Side-chain replacements in a minibinder designed against acylphosphatase

The target is acylphosphatase from Cupriavidus pinatubonensis.

Target sequence: METWHMTAHGRVQGVGYRAGCAQAAIALGVRGWVRNRADGTVEVMASGTIQQLEALRNWMQAGPPAAHVARVDVEPGQGKFEDFDLRPTL

Starting binder sequence: MKEYEIKDLDLEGLIKNRKPQEIADGVSLSFLLAIEDEEGKLRLVFMLYVPEMPASPLNIEIPEKDKNKSLLELMEITKDEIKEAVKKILSQ

All structures and binding effects described here come from computation rather than measurement.

The first variant puts serine in place of the binder's Ala55, a loop residue that grazes target Gln23. When serine is introduced into the starting design, predicted binding holds steady. Ser55 lies at the fringe of target Ala19, Gly20 and Gln23, where its hydroxyl apparently adds little. The starting design remains the template, meaning the best design so far, on which each variant is built.

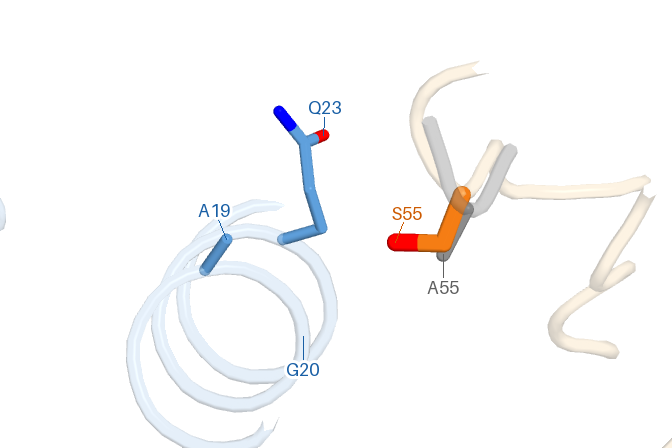
Serine (orange) in place of binder Ala55 (gray), with target Ala19, Gly20 and Gln23 (blue). Dashes in these pictures mark polar contacts in a single prediction; only those that persist from model to model count as bonds in the text.

Tyrosine is tried in place of Ser28, which lightly touches target Pro65 from the binder's second strand. This variant is predicted to gain a great deal of affinity and becomes the template. Tyr28 packs against Pro65, and binder Arg18 now rests against target Gln61 and hydrogen-bonds to it. Aromatic rings pair well with proline, so the gain probably comes from covering a surface that serine could scarcely reach.

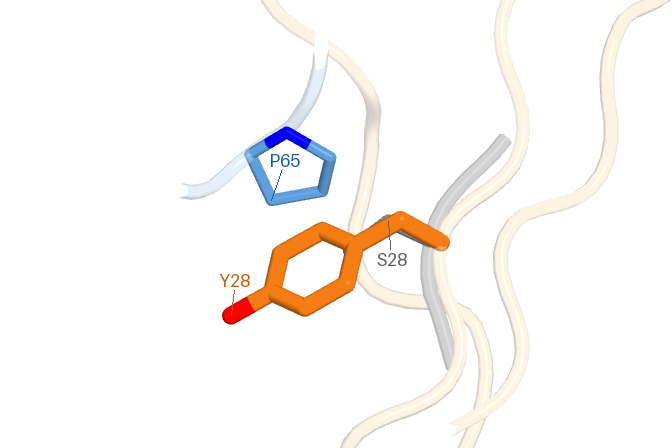
Tyrosine in place of binder Ser28, with target Pro65.

On the same strand, tyrosine takes the place of Ile35, which brushes target Leu28 and Gln52. The model indicates that this weakens the interface, so isoleucine stays. Tyr35 makes no lasting contact with the target, suggesting that the large ring fits poorly at this edge.

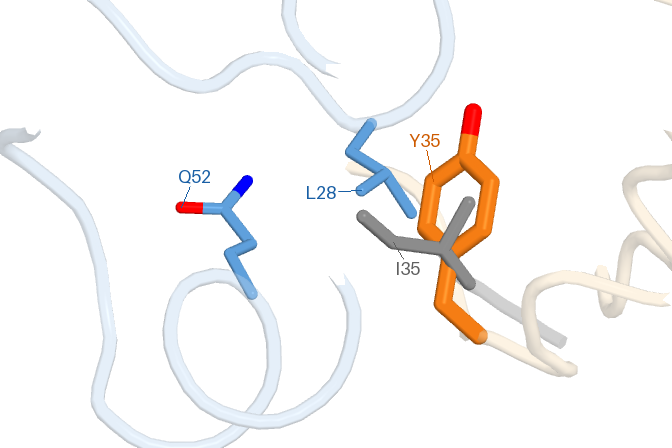
Tyrosine in place of binder Ile35, with target Leu28 and Gln52.

The next variant has glycine in place of Arg18, the binder loop residue that packs and hydrogen-bonds with target Gln61. When glycine is introduced, predicted binding is about the same, and the template is unchanged. Gly18 just reaches target Ala62, while binder Pro20 gains packing against target Pro64. Either the arginine contacts are worth little or the new packing offsets their loss.

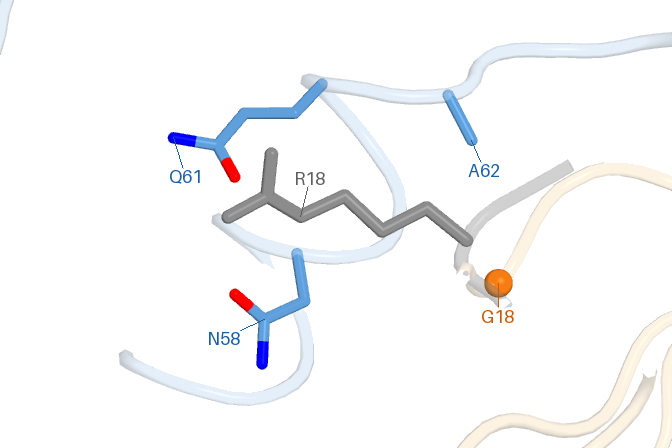
Glycine in place of binder Arg18, with target Asn58, Gln61 and Ala62.

Proline goes in place of binder Ala55, which in this template skims target Gly20 and Gln23. The variant is expected to lose affinity and is set aside. Pro55 packs against target Ala19, Gly20 and Gln23, and binder Arg18 gains a hydrogen bond to target Asn58, but binder Met47 loses its packing against target Ala24. A stiffer loop may shift the binder, adding peripheral contacts at the cost of a more valuable one.

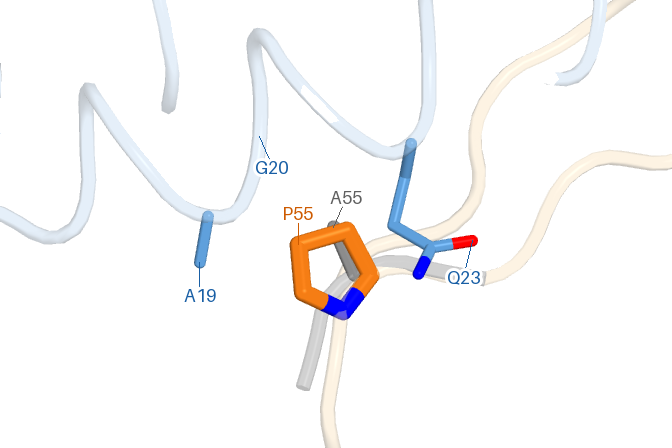
Proline in place of binder Ala55, with target Ala19, Gly20 and Gln23.

On the binder's third strand, leucine stands in place of Tyr49, which hydrogen-bonds to target Trp59 and lies against Pro64 and Pro65. In the model this greatly weakens the interface, and tyrosine is retained. No reliable binding arrangement emerges. Leucine has neither the hydroxyl nor the flat ring, so it presumably cannot serve the tryptophan and the prolines together.

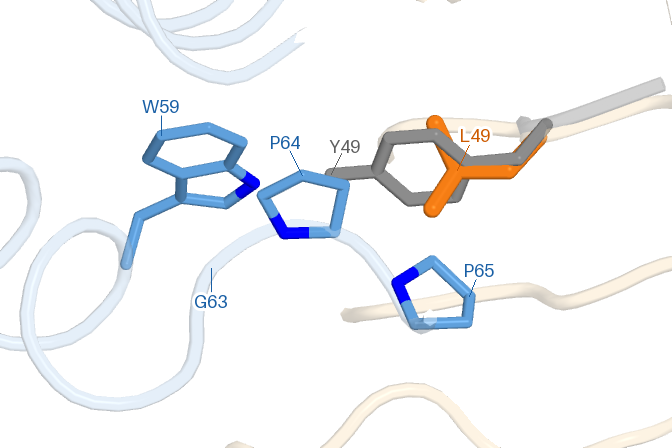
Leucine in place of binder Tyr49, with target Trp59, Gly63, Pro64 and Pro65.

Another variant has leucine in place of binder Tyr28, whose ring covers target Pro65. When leucine enters the template, predicted binding declines sharply, so Tyr28 stays. The binder can no longer be placed on the target with confidence, which suggests that hydrophobicity alone is insufficient here.

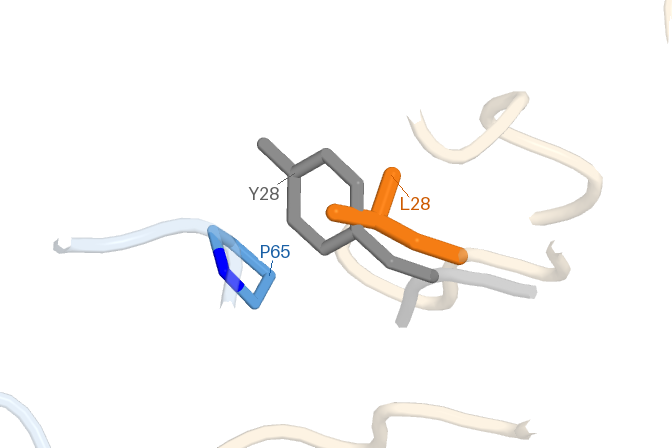
Leucine in place of binder Tyr28, with target Pro65.

Threonine is then tried in place of the same Tyr28, the partner of target Pro65. The variant is predicted to lose much of its affinity and is dropped. Its bound structure is also uncertain. With serine, leucine and threonine all far behind tyrosine, the likely requirement is the reach and broad face of an aromatic ring.

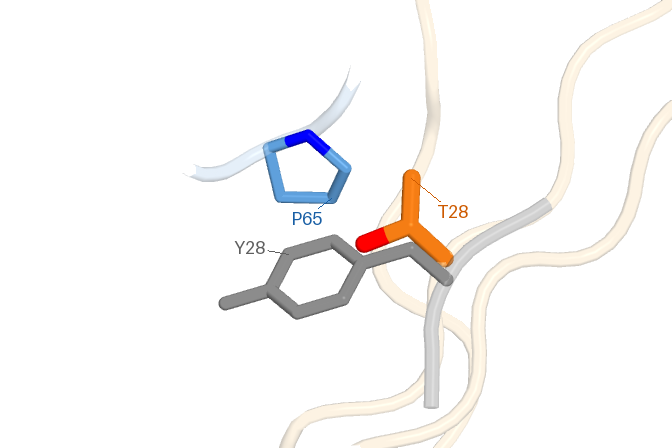
Threonine in place of binder Tyr28, with target Pro65.

Tyrosine takes the place of Met47, which packs from the binder's third strand against Gln23 and Ala24 in a target helix. The model reports a much weaker interface, and methionine is kept. There is no dependable complex to inspect, but a rigid ring may be too bulky for the space against the helix.

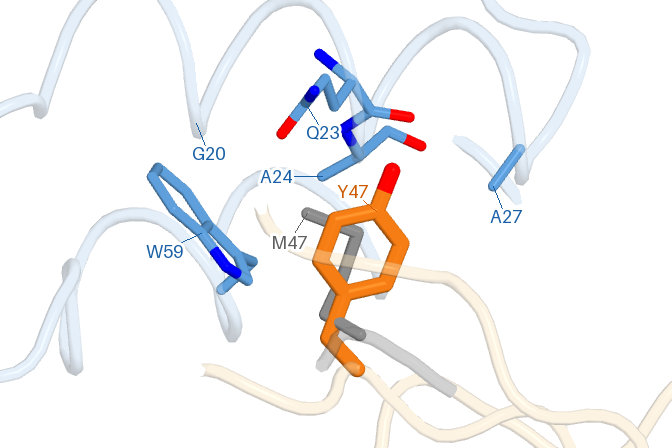
Tyrosine in place of binder Met47, with target Gly20, Gln23, Ala24, Ala27 and Trp59.

Proline is put in place of binder Arg18, the hydrogen-bonding and packing partner of target Gln61. When proline is introduced, predicted binding improves, and this variant becomes the template. Pro18 trades Gln61 for packing against target Asn58 and Ala62. Its compact ring probably fits this helical surface better, and it may also steady the binder loop.

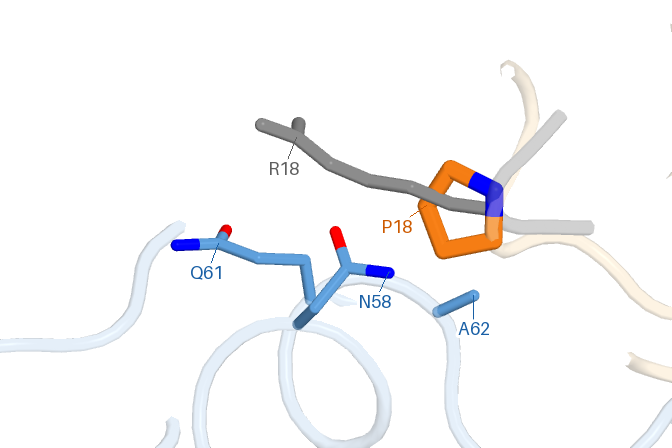
Proline in place of binder Arg18, with target Asn58, Gln61 and Ala62.

Leucine goes in place of binder Ile35, which has only glancing contact with target Leu28 and Gln52. The variant is expected to gain slightly in affinity and is carried forward as the template. Leu35 lightly touches target Ala27 and Leu28. Its different branching may suit this nonpolar patch, although such faint contacts do not settle the reason.

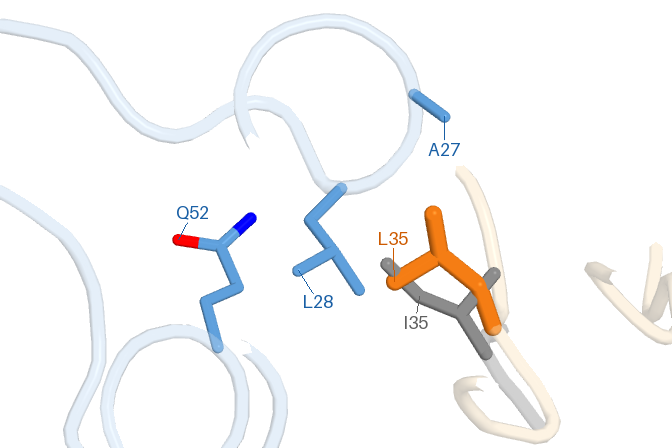
Leucine in place of binder Ile35, with target Ala27, Leu28 and Gln52.

Glutamine is tried in place of binder Pro18, which sits against target Asn58 and Ala62. According to the model this weakens the interface greatly, so proline remains. Gln18 hydrogen-bonds to target Gln61, and binder Val45 gains packing against target Ala27, but the proline's contacts are gone. As with arginine, a bond to Gln61 seems a poor substitute for the fit and rigidity of the ring.

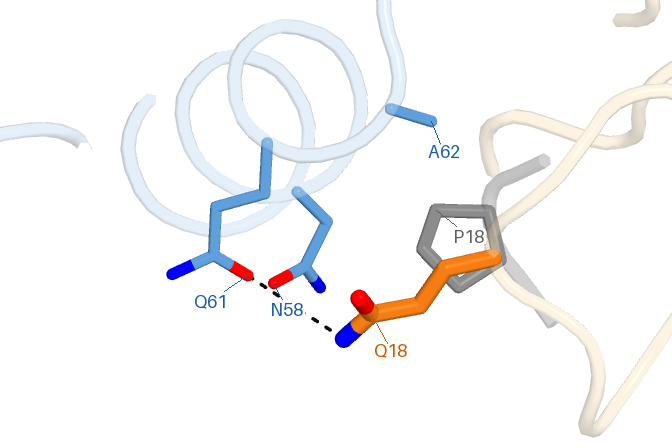
Glutamine in place of binder Pro18, with target Asn58, Gln61 and Ala62.

In the same binder loop, isoleucine takes the place of Pro20, which packs against target Pro65. When isoleucine is introduced, predicted binding falls steeply, and the template stands. Ile20 packs against both Pro64 and Pro65 of the target. Binder Asn17 also meets target Asn58, while binder Val45 packs against target Ala27 and binder Arg43 hydrogen-bonds to that alanine's backbone. These added contacts do not explain the loss; proline may be needed to shape the loop.

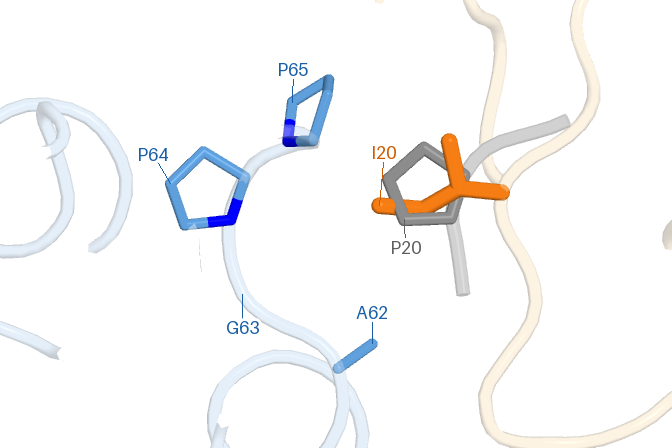
Isoleucine in place of binder Pro20, with target Ala62, Gly63, Pro64 and Pro65.

Valine stands in place of Ser30, a second-strand binder residue that grazes target Trp59. The variant is predicted to lose a great deal of affinity and is not kept. Val30 still only grazes Trp59. Binder Val45 takes over from binder Pro57 in packing against target Ala27, and the backbone of binder Ala55 hydrogen-bonds to target Gln23. The branched side chain may alter how the binder seats, but the contacts give no clear cause.

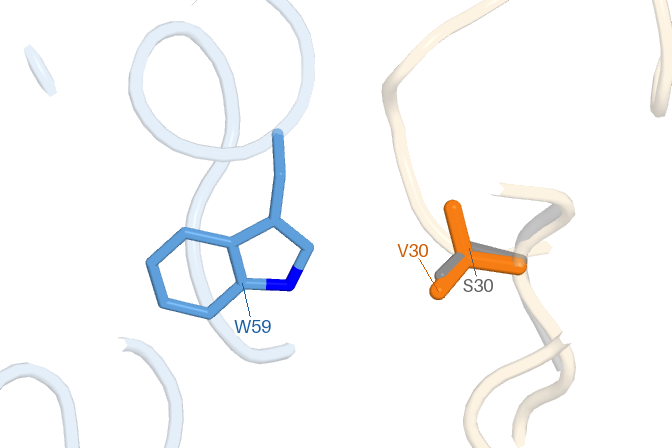
Valine in place of binder Ser30, with target Trp59.

In the binder's first helix, glycine goes in place of Lys16, which has no persistent contact with the target. The modelled interface is left intact, and the template keeps lysine. Gly16 does not engage the target either, so this side chain probably matters little to binding.

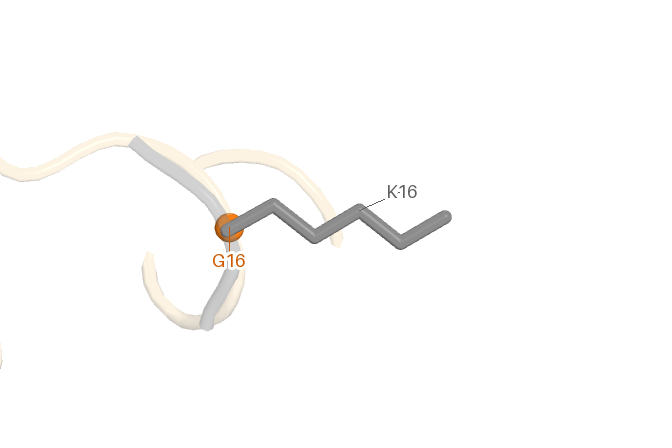
Glycine in place of binder Lys16, with no target residue near enough to be drawn.

Isoleucine is put in place of Arg43, which just reaches target Ala27 from the binder's third strand. When isoleucine is introduced, predicted binding declines, so arginine stays. Ile43 holds no steady contact with the target. The shorter side chain may lack the reach, though the lost contact is too slight to be a firm explanation.

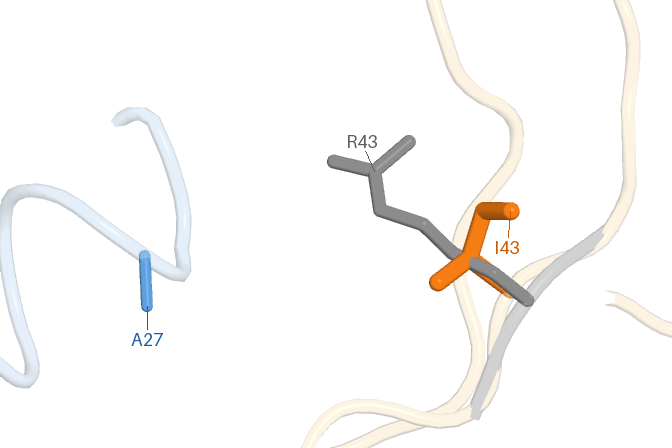
Isoleucine in place of binder Arg43, with target Ala27.

Leucine is tried in place of binder Met47, which rests against target Gln23 and Ala24. The variant is expected to keep about the affinity of the template and is not adopted. Leu47 preserves both contacts and adds target Trp59. Binder Pro20, Val45 and Ala55 gain packing against target Pro64, Ala27 and Gln23, respectively, while binder Pro57 loses its packing against Ala27. The site appears to accept either medium-sized aliphatic side chain.

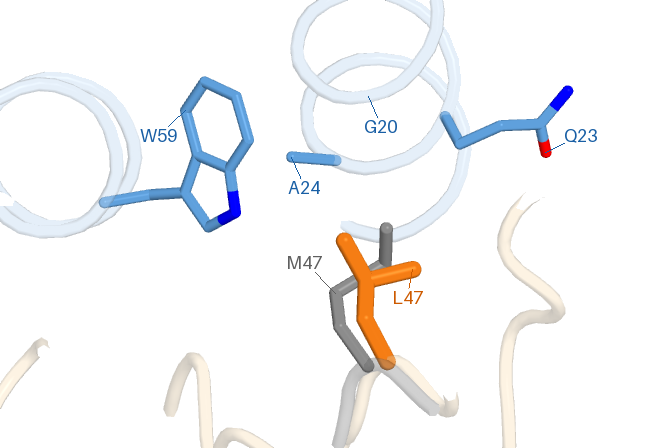
Leucine in place of binder Met47, with target Gly20, Gln23, Ala24 and Trp59.

The best design overall has proline in place of Arg18, tyrosine in place of Ser28 and leucine in place of Ile35. It is predicted to bind far better than the starting design, with a confidently modelled interface.

Final binder sequence: MKEYEIKDLDLEGLIKNPKPQEIADGVYLSFLLALEDEEGKLRLVFMLYVPEMPASPLNIEIPEKDKNKSLLELMEITKDEIKEAVKKILSQ

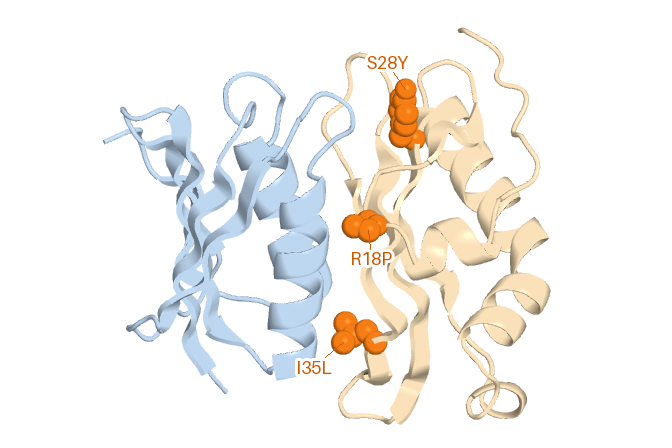
The final complex, with the target pale blue, the binder pale orange and the side chains that differ from the start as orange spheres.

For this target, the predictions favor rings around the Pro64 and Pro65 loop: tyrosine at binder position 28, proline at 20, and tyrosine at 49, which also hydrogen-bonds to target Trp59. Against the target helices they favor nonpolar side chains of modest size, namely proline at binder position 18, methionine or leucine at 47 and, slightly, leucine at 35. Binder Leu32, Leu33 and Pro57, which are not varied here, together cover target Ala24, Ala27, Leu28, Ala55 and Trp59.

The predictions disfavor leucine at either interface tyrosine, a small polar residue at binder position 28, tyrosine at 35 or 47, glutamine at 18, isoleucine at 20 and proline at 55. They also prefer serine to valine at 30 and arginine to isoleucine at 43. Extra contacts alone do not ensure better predicted binding, which seems to depend more on how well each side chain's shape fits its site.